# Fitting a minibinder to a plasmid stabilization protein

The binder in this study covers a surface where two tryptophan-bearing loops lie alongside histidines, lysines and arginines. That surface belongs to a plasmid stabilization system protein from Methanomicrobiales, and the binder is a helical miniprotein of 91 residues.

Target sequence: MQIRIEDRAKEFIRGLPEKDRRIIGEHIEELIHHPHARWNIKRLKTKKPHWRMHISWKYTLFYSIDADMILIEKIMTIEQAHKKYGKI

Starting binder: SLARRLLREAIRLIRAASDVAELERVASRVYQRRMGDADEEEAAAEEARESPRAKRFRRVMRRILDVYPPDEAYRVLNRLWRLMQRLKAQQ

Predicted starting complex, target first:
Amino acid sequence: MQIRIEDRAKEFIRGLPEKDRRIIGEHIEELIHHPHARWNIKRLKTKKPHWRMHISWKYTLFYSIDADMILIEKIMTIEQAHKKYGKI
Amino acid sequence: SLARRLLREAIRLIRAASDVAELERVASRVYQRRMGDADEEEAAAEEARESPRAKRFRRVMRRILDVYPPDEAYRVLNRLWRLMQRLKAQQ
């Protein structure tokens, strides 16, 4: 499994405090080993399969898996995700 | 304490499980229901098919989320998840 992070997700991470950047990085690295089998991961009901992962009660990370690639598409706060998408 | 007893019971159930992956799905479902983002019809159907051990584990996990402060609950969930991964690797 390989990780790719889209530019908008990289930009979001760059704007975070150092502690939060480290925590997000650790969670992203863990996806390599456990891409969809974790208590804070939920598969979304979309046409193309997508997942979201909650991180530290604070962030929602959206990703997809294509063959051996995990694509981190966007990251926002859980509060932002609820406002934009409703319950996820 | 109640918190410690709940954690010990969760660990006991995981260590005794023949199907650790079933318990992993239970923990995820408990979390999603607590966050308000579970598909309730799907969750109810899954719960109807749970083994006796999975039903006991579900009750324990719900109480853990009720009793532990939020930051501690997050750490407990991660600890239990890591235990489940270790046990799956040994089977």
């Amino acid at each position: 499994m390989q990780i790719r992070i889209e530019d908008r997700a990289k930009e979001f991470i760059r704007g975070l405090p150092e502690k939060d950047r480290r925590i997000i990085g650790e969670h992203i690295e863990e996806l390599i080993h456990h891409p969809h089998a974790r208590w804070n991961i939920k598969r979304l009901k979309t046409k193309k399969p997508h997942w979201r992962m909650h991180i530290s009660w604070k962030y929602t990370l959206f990703y997809s898996i294509d063959a051996d690639m995990i694509l981190i598409e966007k990251i926002m706060t859980i509060e932002q995700a609820h406002k934009k998408y409703g319950k996820i | 304490s109640l918190a410690r007893r709940l954690l010990r019971e969760a660990i006991r159930l995981i260590r005794a499980a023949s199907d650790v992956a079933e318990l992993e799905r239970v923990a995820s479902r408990v979390y999603q229901r607590r966050m308000g983002d579970a598909d309730e019809e799907e969750a109810a159907a899954e719960e109807a098919r749970e083994s006796p051990r999975a039903k006991r584990f579900r009750r324990v996990m719900r109480r853990i989320l009720d009793v532990y402060p939020p930051d501690e609950a997050y750490r407990v969930l991660n600890r239990l998840w890591r235990l489940m991964q270790r046990l799956k690797a040994q089977q």

All structures and binding changes here are computed, not measured. Each variant is compared with the parent, the best design up to that point.

1. Does L77G damage binding to the target? It does; predicted binding suffers. In the binder's fifth helix, L77 rests against target W39, which glycine hardly reaches. Losing this nonpolar cover for the tryptophan is a likely cause, and glycine may also loosen the helix.

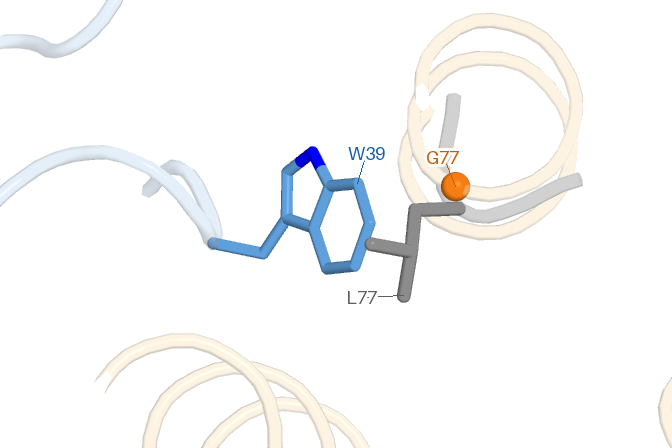
L77G beside target W39, with the old side chain in gray, the new residue in orange and the target in blue. Here and below, any dashes link polar atoms that lie close in one sampled model; only those that persist from model to model count as bonds in the text.

2. Does N78L leave binding unchanged? No, predicted binding goes down. Binder N78, next along the helix, hydrogen-bonds to target R38 and W39. Leucine's side chain cannot make those bonds and only grazes the target, suggesting that this spot needs a polar group.

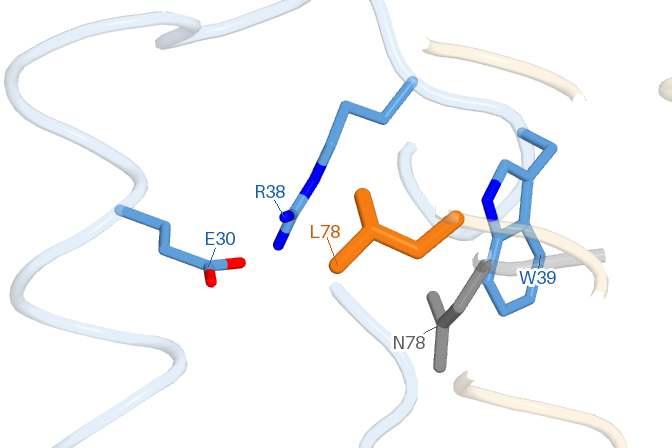
N78L with target E30, R38 and W39.

3. Does W81F weaken or strengthen the association? It weakens it in the model. Binder W81, also in helix 5, lies against target H34, R38 and W39 and hydrogen-bonds to the backbone of target A37. Phenylalanine, smaller and lacking a donor, keeps only the R38 and W39 contacts.

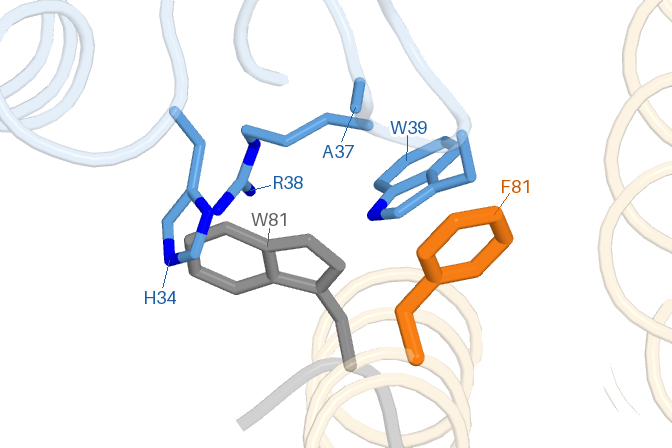
W81F with target H34, A37, R38 and W39.

4. Is binding lost with W81Y? Yes, predicted binding declines. Tyrosine retains the bond to the target's A37 backbone, but neither it nor binder Q85 now rests on target H34. Since both smaller rings fall short, tryptophan's breadth probably matters beyond its hydrogen bond.

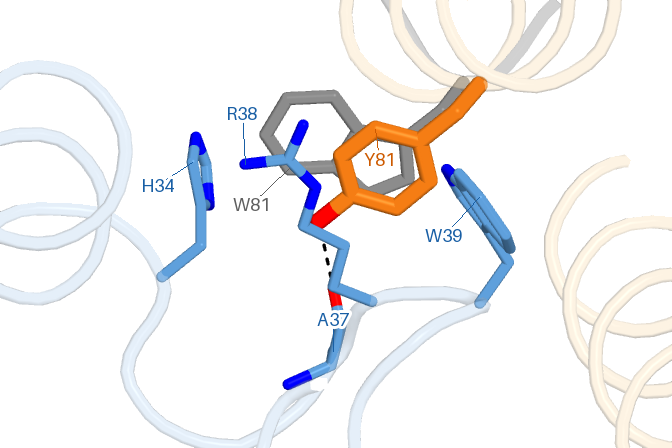
W81Y with target H34, A37, R38 and W39.

5. Does Y74Q enhance binding? No, predicted binding is about the same. In helix 5, binder Y74 hydrogen-bonds to target H27 and lies against W39, I55, S56 and W57. Glutamine loses the H27 bond but keeps both tryptophan contacts and a bond to the target's S56 backbone. The ring appears dispensable, though the parent stays as it is.

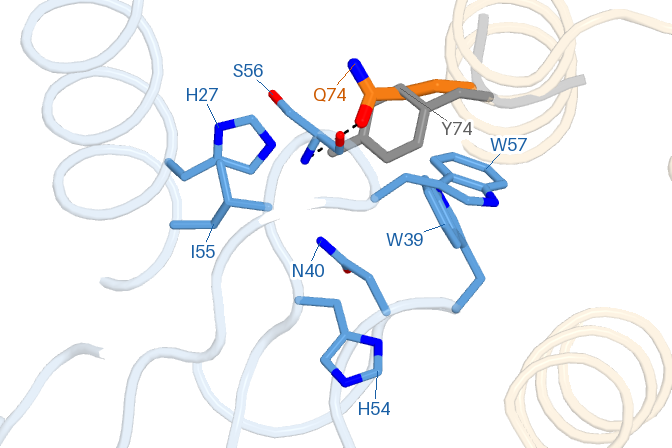
Y74Q among target H27, W39, I55, S56 and W57.

6. What is the expected effect of Y31H with L77M? The pair is expected to enhance binding. In helix 2, histidine keeps tyrosine's hydrogen bond to target H54 and its contacts with W39 and W57, giving up N40. Methionine covers target W39 as leucine did. Elsewhere, binder M35 gains contact with target I78, and binder L65 with target W57. Neither replacement can be credited alone, and both enter the new parent.

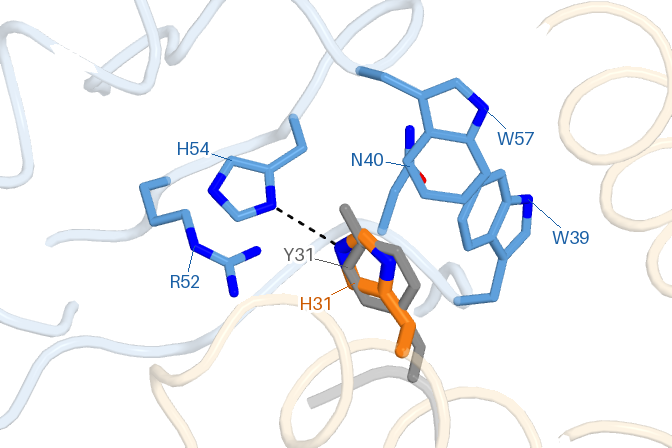
Y31H with target W39, N40, R52, H54 and W57.

7. Do M35H and Y74L together damage binding? They do; predicted binding suffers badly, and the model cannot place the binder reliably. In the parent, M35 in helix 2 lies against target H54, W57 and I78, while Y74 makes several hydrogen bonds. Making the first more polar or the second nonpolar could be responsible.

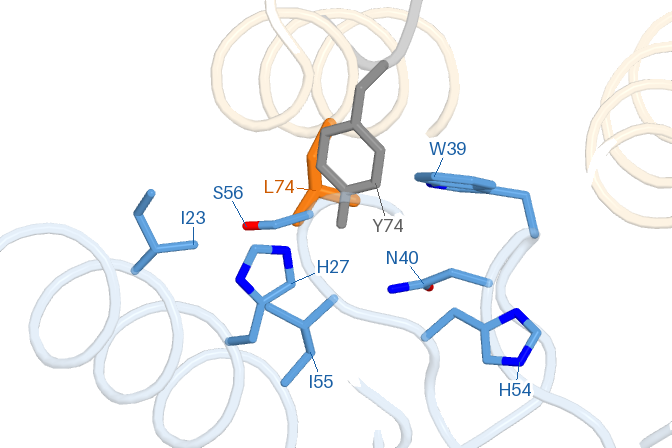
Y74L with target H27, W39, N40, I55 and S56.

8. Does M77Y leave binding unchanged? Yes, the prediction is essentially level, and the parent keeps methionine. Both side chains lean on target W39. Given the glycine result, position 77 seems to need bulk without demanding one shape.

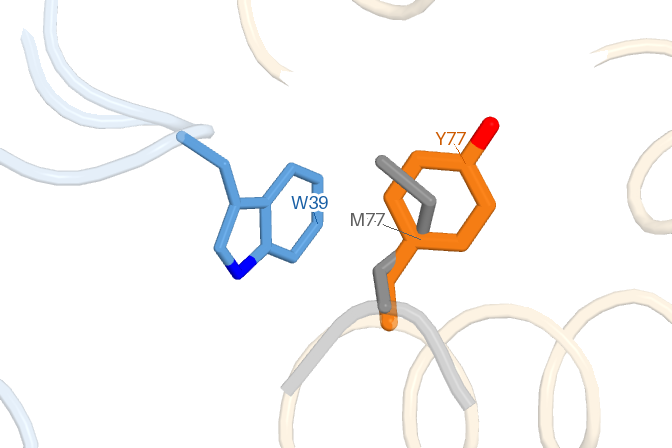
M77Y beside target W39.

9. Does S28K with H31Y weaken or strengthen the association? It greatly weakens the modelled association. Lysine in helix 2 keeps serine's contact with target W39 and adds a bond to the target's H36 backbone, while tyrosine regains target N40. Binder M35, however, loses target W57 and I78. The larger residues may shift the helix, or lysine may suit this basic surface poorly.

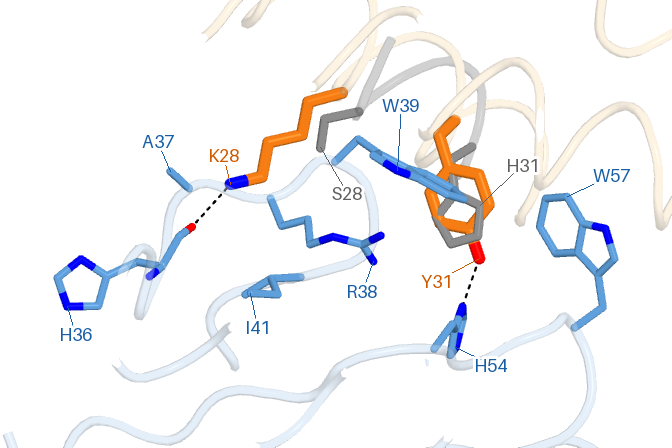
H31Y and S28K with target H36, R38, W39, H54 and W57.

10. Is binding lost with Y74V? Yes, computed binding declines. Valine keeps only the contact with target W57, giving up tyrosine's hydrogen bonds to H27, N40 and the S56 backbone. Glutamine was tolerated in the earlier parent, so reach and polarity are probably what valine lacks.

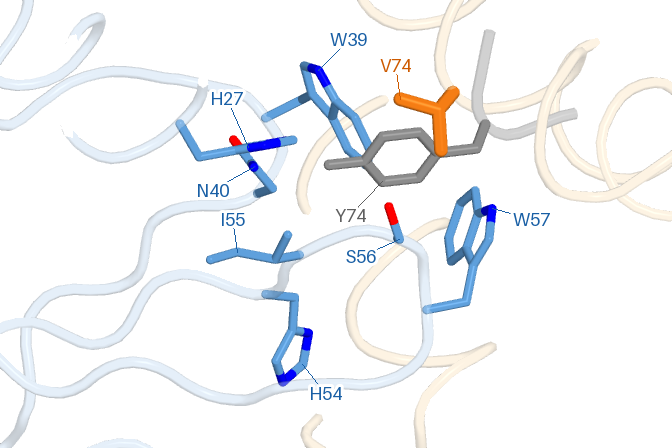
Y74V among target H27, W39, N40, S56 and W57.

11. Does P70I enhance binding? No, it reduces predicted binding. Binder P70, early in helix 5, hydrogen-bonds through its backbone to target W57. Isoleucine keeps that bond and adds packing against W57, so the contacts do not explain the decline. Proline's rigidity may help start the helix.

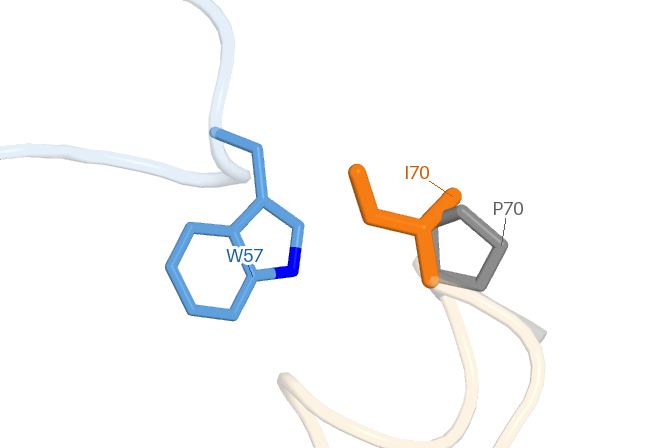
P70I beside target W57.

12. What should we expect from Q32P with A73E? Binding is expected to fall sharply, and no dependable bound arrangement emerges. In the parent, Q32 rests on target K42, and A73 just brushes target W57. Proline may disrupt helix 2, or glutamate may fit poorly beside the tryptophan.

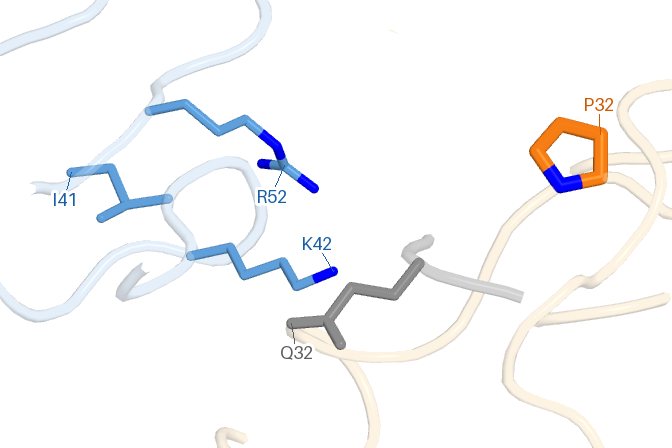
Q32P, with the variant laid onto the parent's pose, near target I41, K42 and R52.

13. Does L65W with A73G damage binding? It does; modelled binding suffers. Tryptophan in helix 4 reaches target W39 as well as leucine's partner W57, while glycine loses alanine's faint touch on W57. Binder H31 also loses target W57. Crowding by the new ring or a more flexible helix 5 could outweigh the added contact.

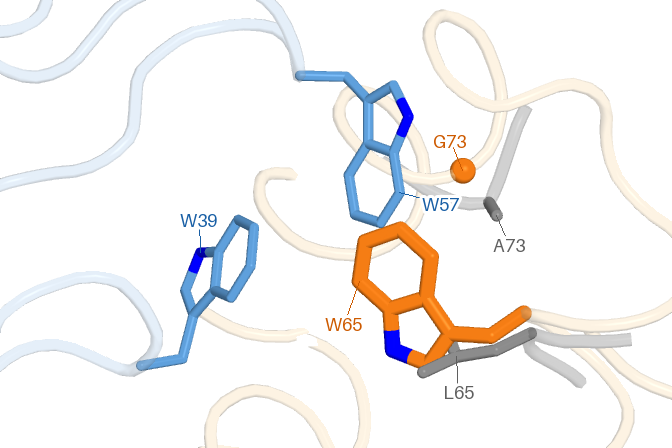
L65W and A73G with target W39 and W57.

14. Does S28E with A73G leave binding unchanged? No, predicted binding drops steeply. Glutamate only skims target W39, where serine sat closely, and position 73 remains marginal to target W57. Binder D39 loses its salt bridge to target K45, and binder Q32 its contact with target K42. Both A73G variants fare poorly, but neither isolates it.

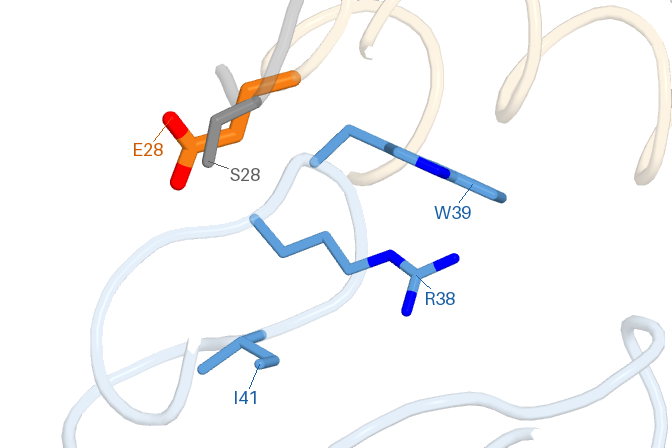
S28E with target R38, W39 and I41.

15. Does Y74E weaken or strengthen the association? It strengthens it in the model. Glutamate keeps the bonds to target H27 and the S56 backbone, adds another to S56, and still lies against both target tryptophans. Its carboxylate plausibly suits these donors and the basic surroundings, despite lost contacts that include target N40 and I55. Y74E joins the parent.

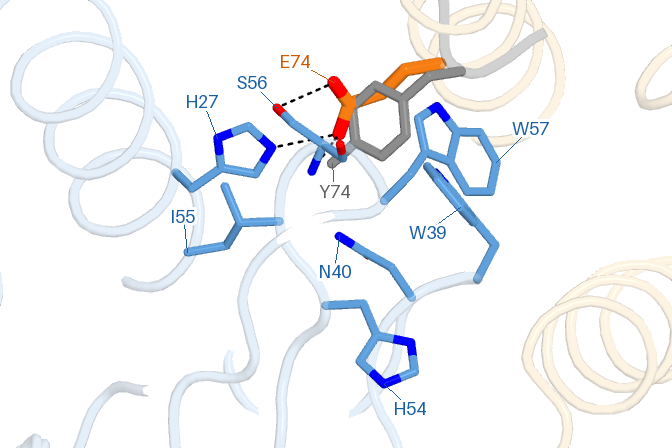
Y74E among target H27, W39, N40, S56 and W57.

16. Is binding lost with S28N and D37M? No, predicted binding is preserved. Where serine now makes only glancing contact, asparagine bonds to the target backbone at R38, W39 and I41. In the binder's loop, methionine keeps aspartate's contacts with target K87 and I88 but loses the R52 salt bridge and the backbone bond to K42. Gains and losses may cancel, and neither replacement is kept.

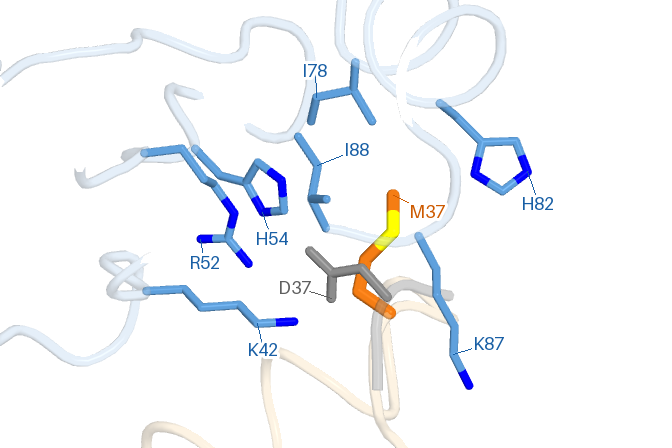
D37M with target K42, R52, K87 and I88.

17. Does M35I with W81E enhance binding? No, it greatly reduces predicted binding. Isoleucine keeps methionine's partners, and glutamate adds a salt bridge to target R38 and a bond to the W39 backbone. Meanwhile, binder D37 loses its hold on target K42 and K87, and binder E74 its packing on target S56. Losing the broad ring may contribute, as may a branched residue in helix 2.

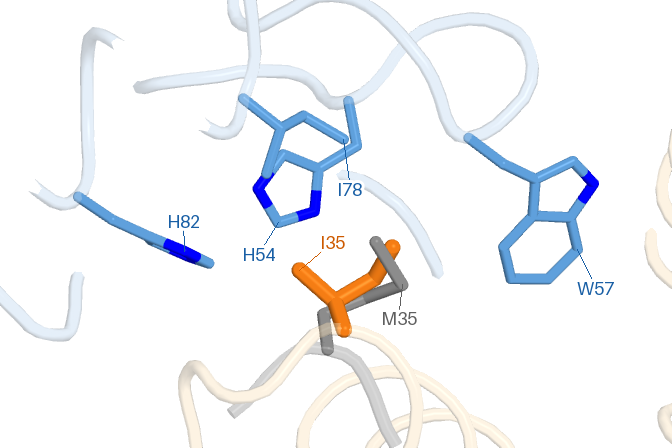
M35I with target H54, W57, I78 and H82.

18. What is the expected effect of G36H with W81E? It is expected to diminish binding. Histidine in the loop, like glycine, scarcely meets the target. Glutamate again pairs with target R38, and binder E74 again loses packing on target S56. The salt bridge seems a poor substitute for tryptophan, though W81E is not tested alone.

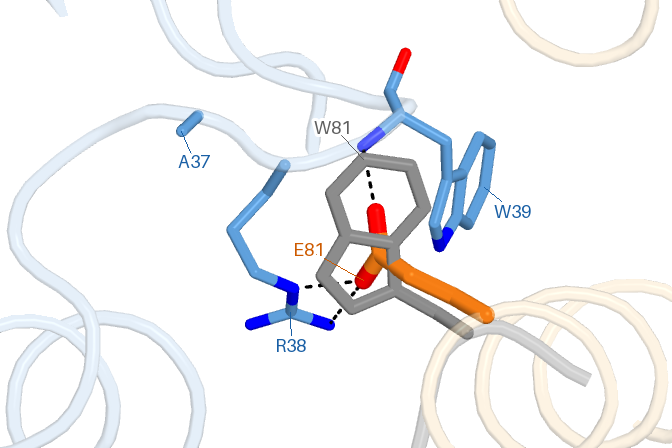
W81E with target A37, R38 and W39.

19. Does G36E with P70F damage binding? It does; computed binding suffers. Glutamate, like glycine, only brushes target K87, forming no salt bridge. Phenylalanine keeps the backbone bond to target W57 and adds packing there, echoing P70I. Removing proline may again be the cost, but the contacts do not settle it.

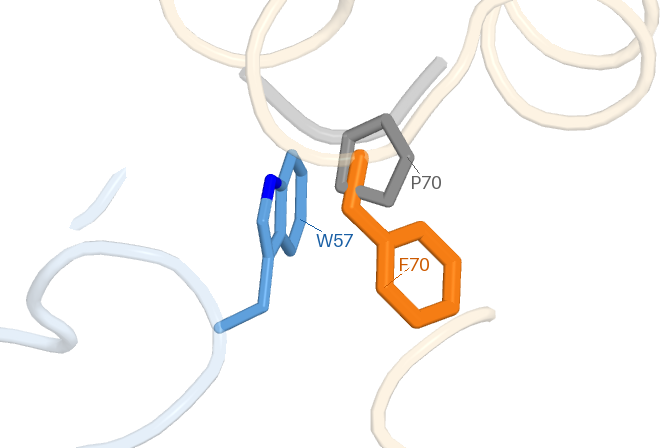
P70F beside target W57.

The best design carries Y31H, L77M and Y74E. It is predicted to bind far better than the starting binder, with a confidently modelled interface.

Final binder: SLARRLLREAIRLIRAASDVAELERVASRVHQRRMGDADEEEAAAEEARESPRAKRFRRVMRRILDVYPPDEAERVMNRLWRLMQRLKAQQ

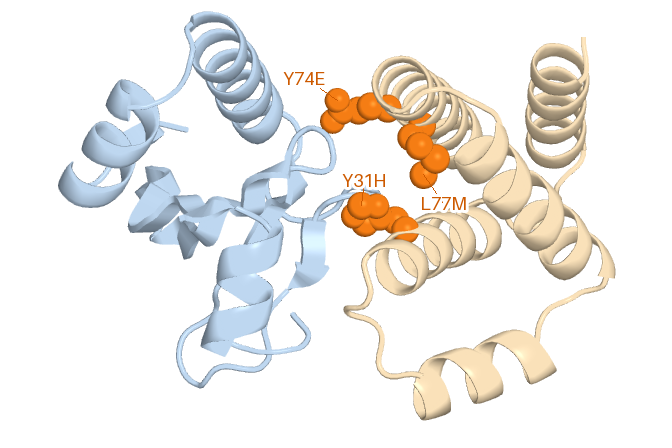
The final complex, with the target in pale blue, the binder in pale orange and side chains that differ from the start as orange spheres.

The predictions favor a binder that surrounds target W39 and W57 and hydrogen-bonds to their neighbors. From helix 2, binder H31 touches both tryptophans and bonds to target H54, while the flexible, nonpolar M35 spans target H54, W57 and I78. Binder L65 adds cover for W57. Binder D37 pairs with target R52, although its replacement is tolerated alongside S28N.

Along binder helix 5, the predictions favor proline at 70, a polar side chain with reach at 74 (glutamate does best), a bulky hydrophobic residue at 77, hydrogen-bonding asparagine at 78 and tryptophan at 81. They argue against isoleucine at 70, valine at 74, glycine at 77, leucine at 78 and smaller rings at 81. Charged residues at 28, proline at 32 and replacements of M35 or A73 also look risky, though that evidence comes only from paired replacements.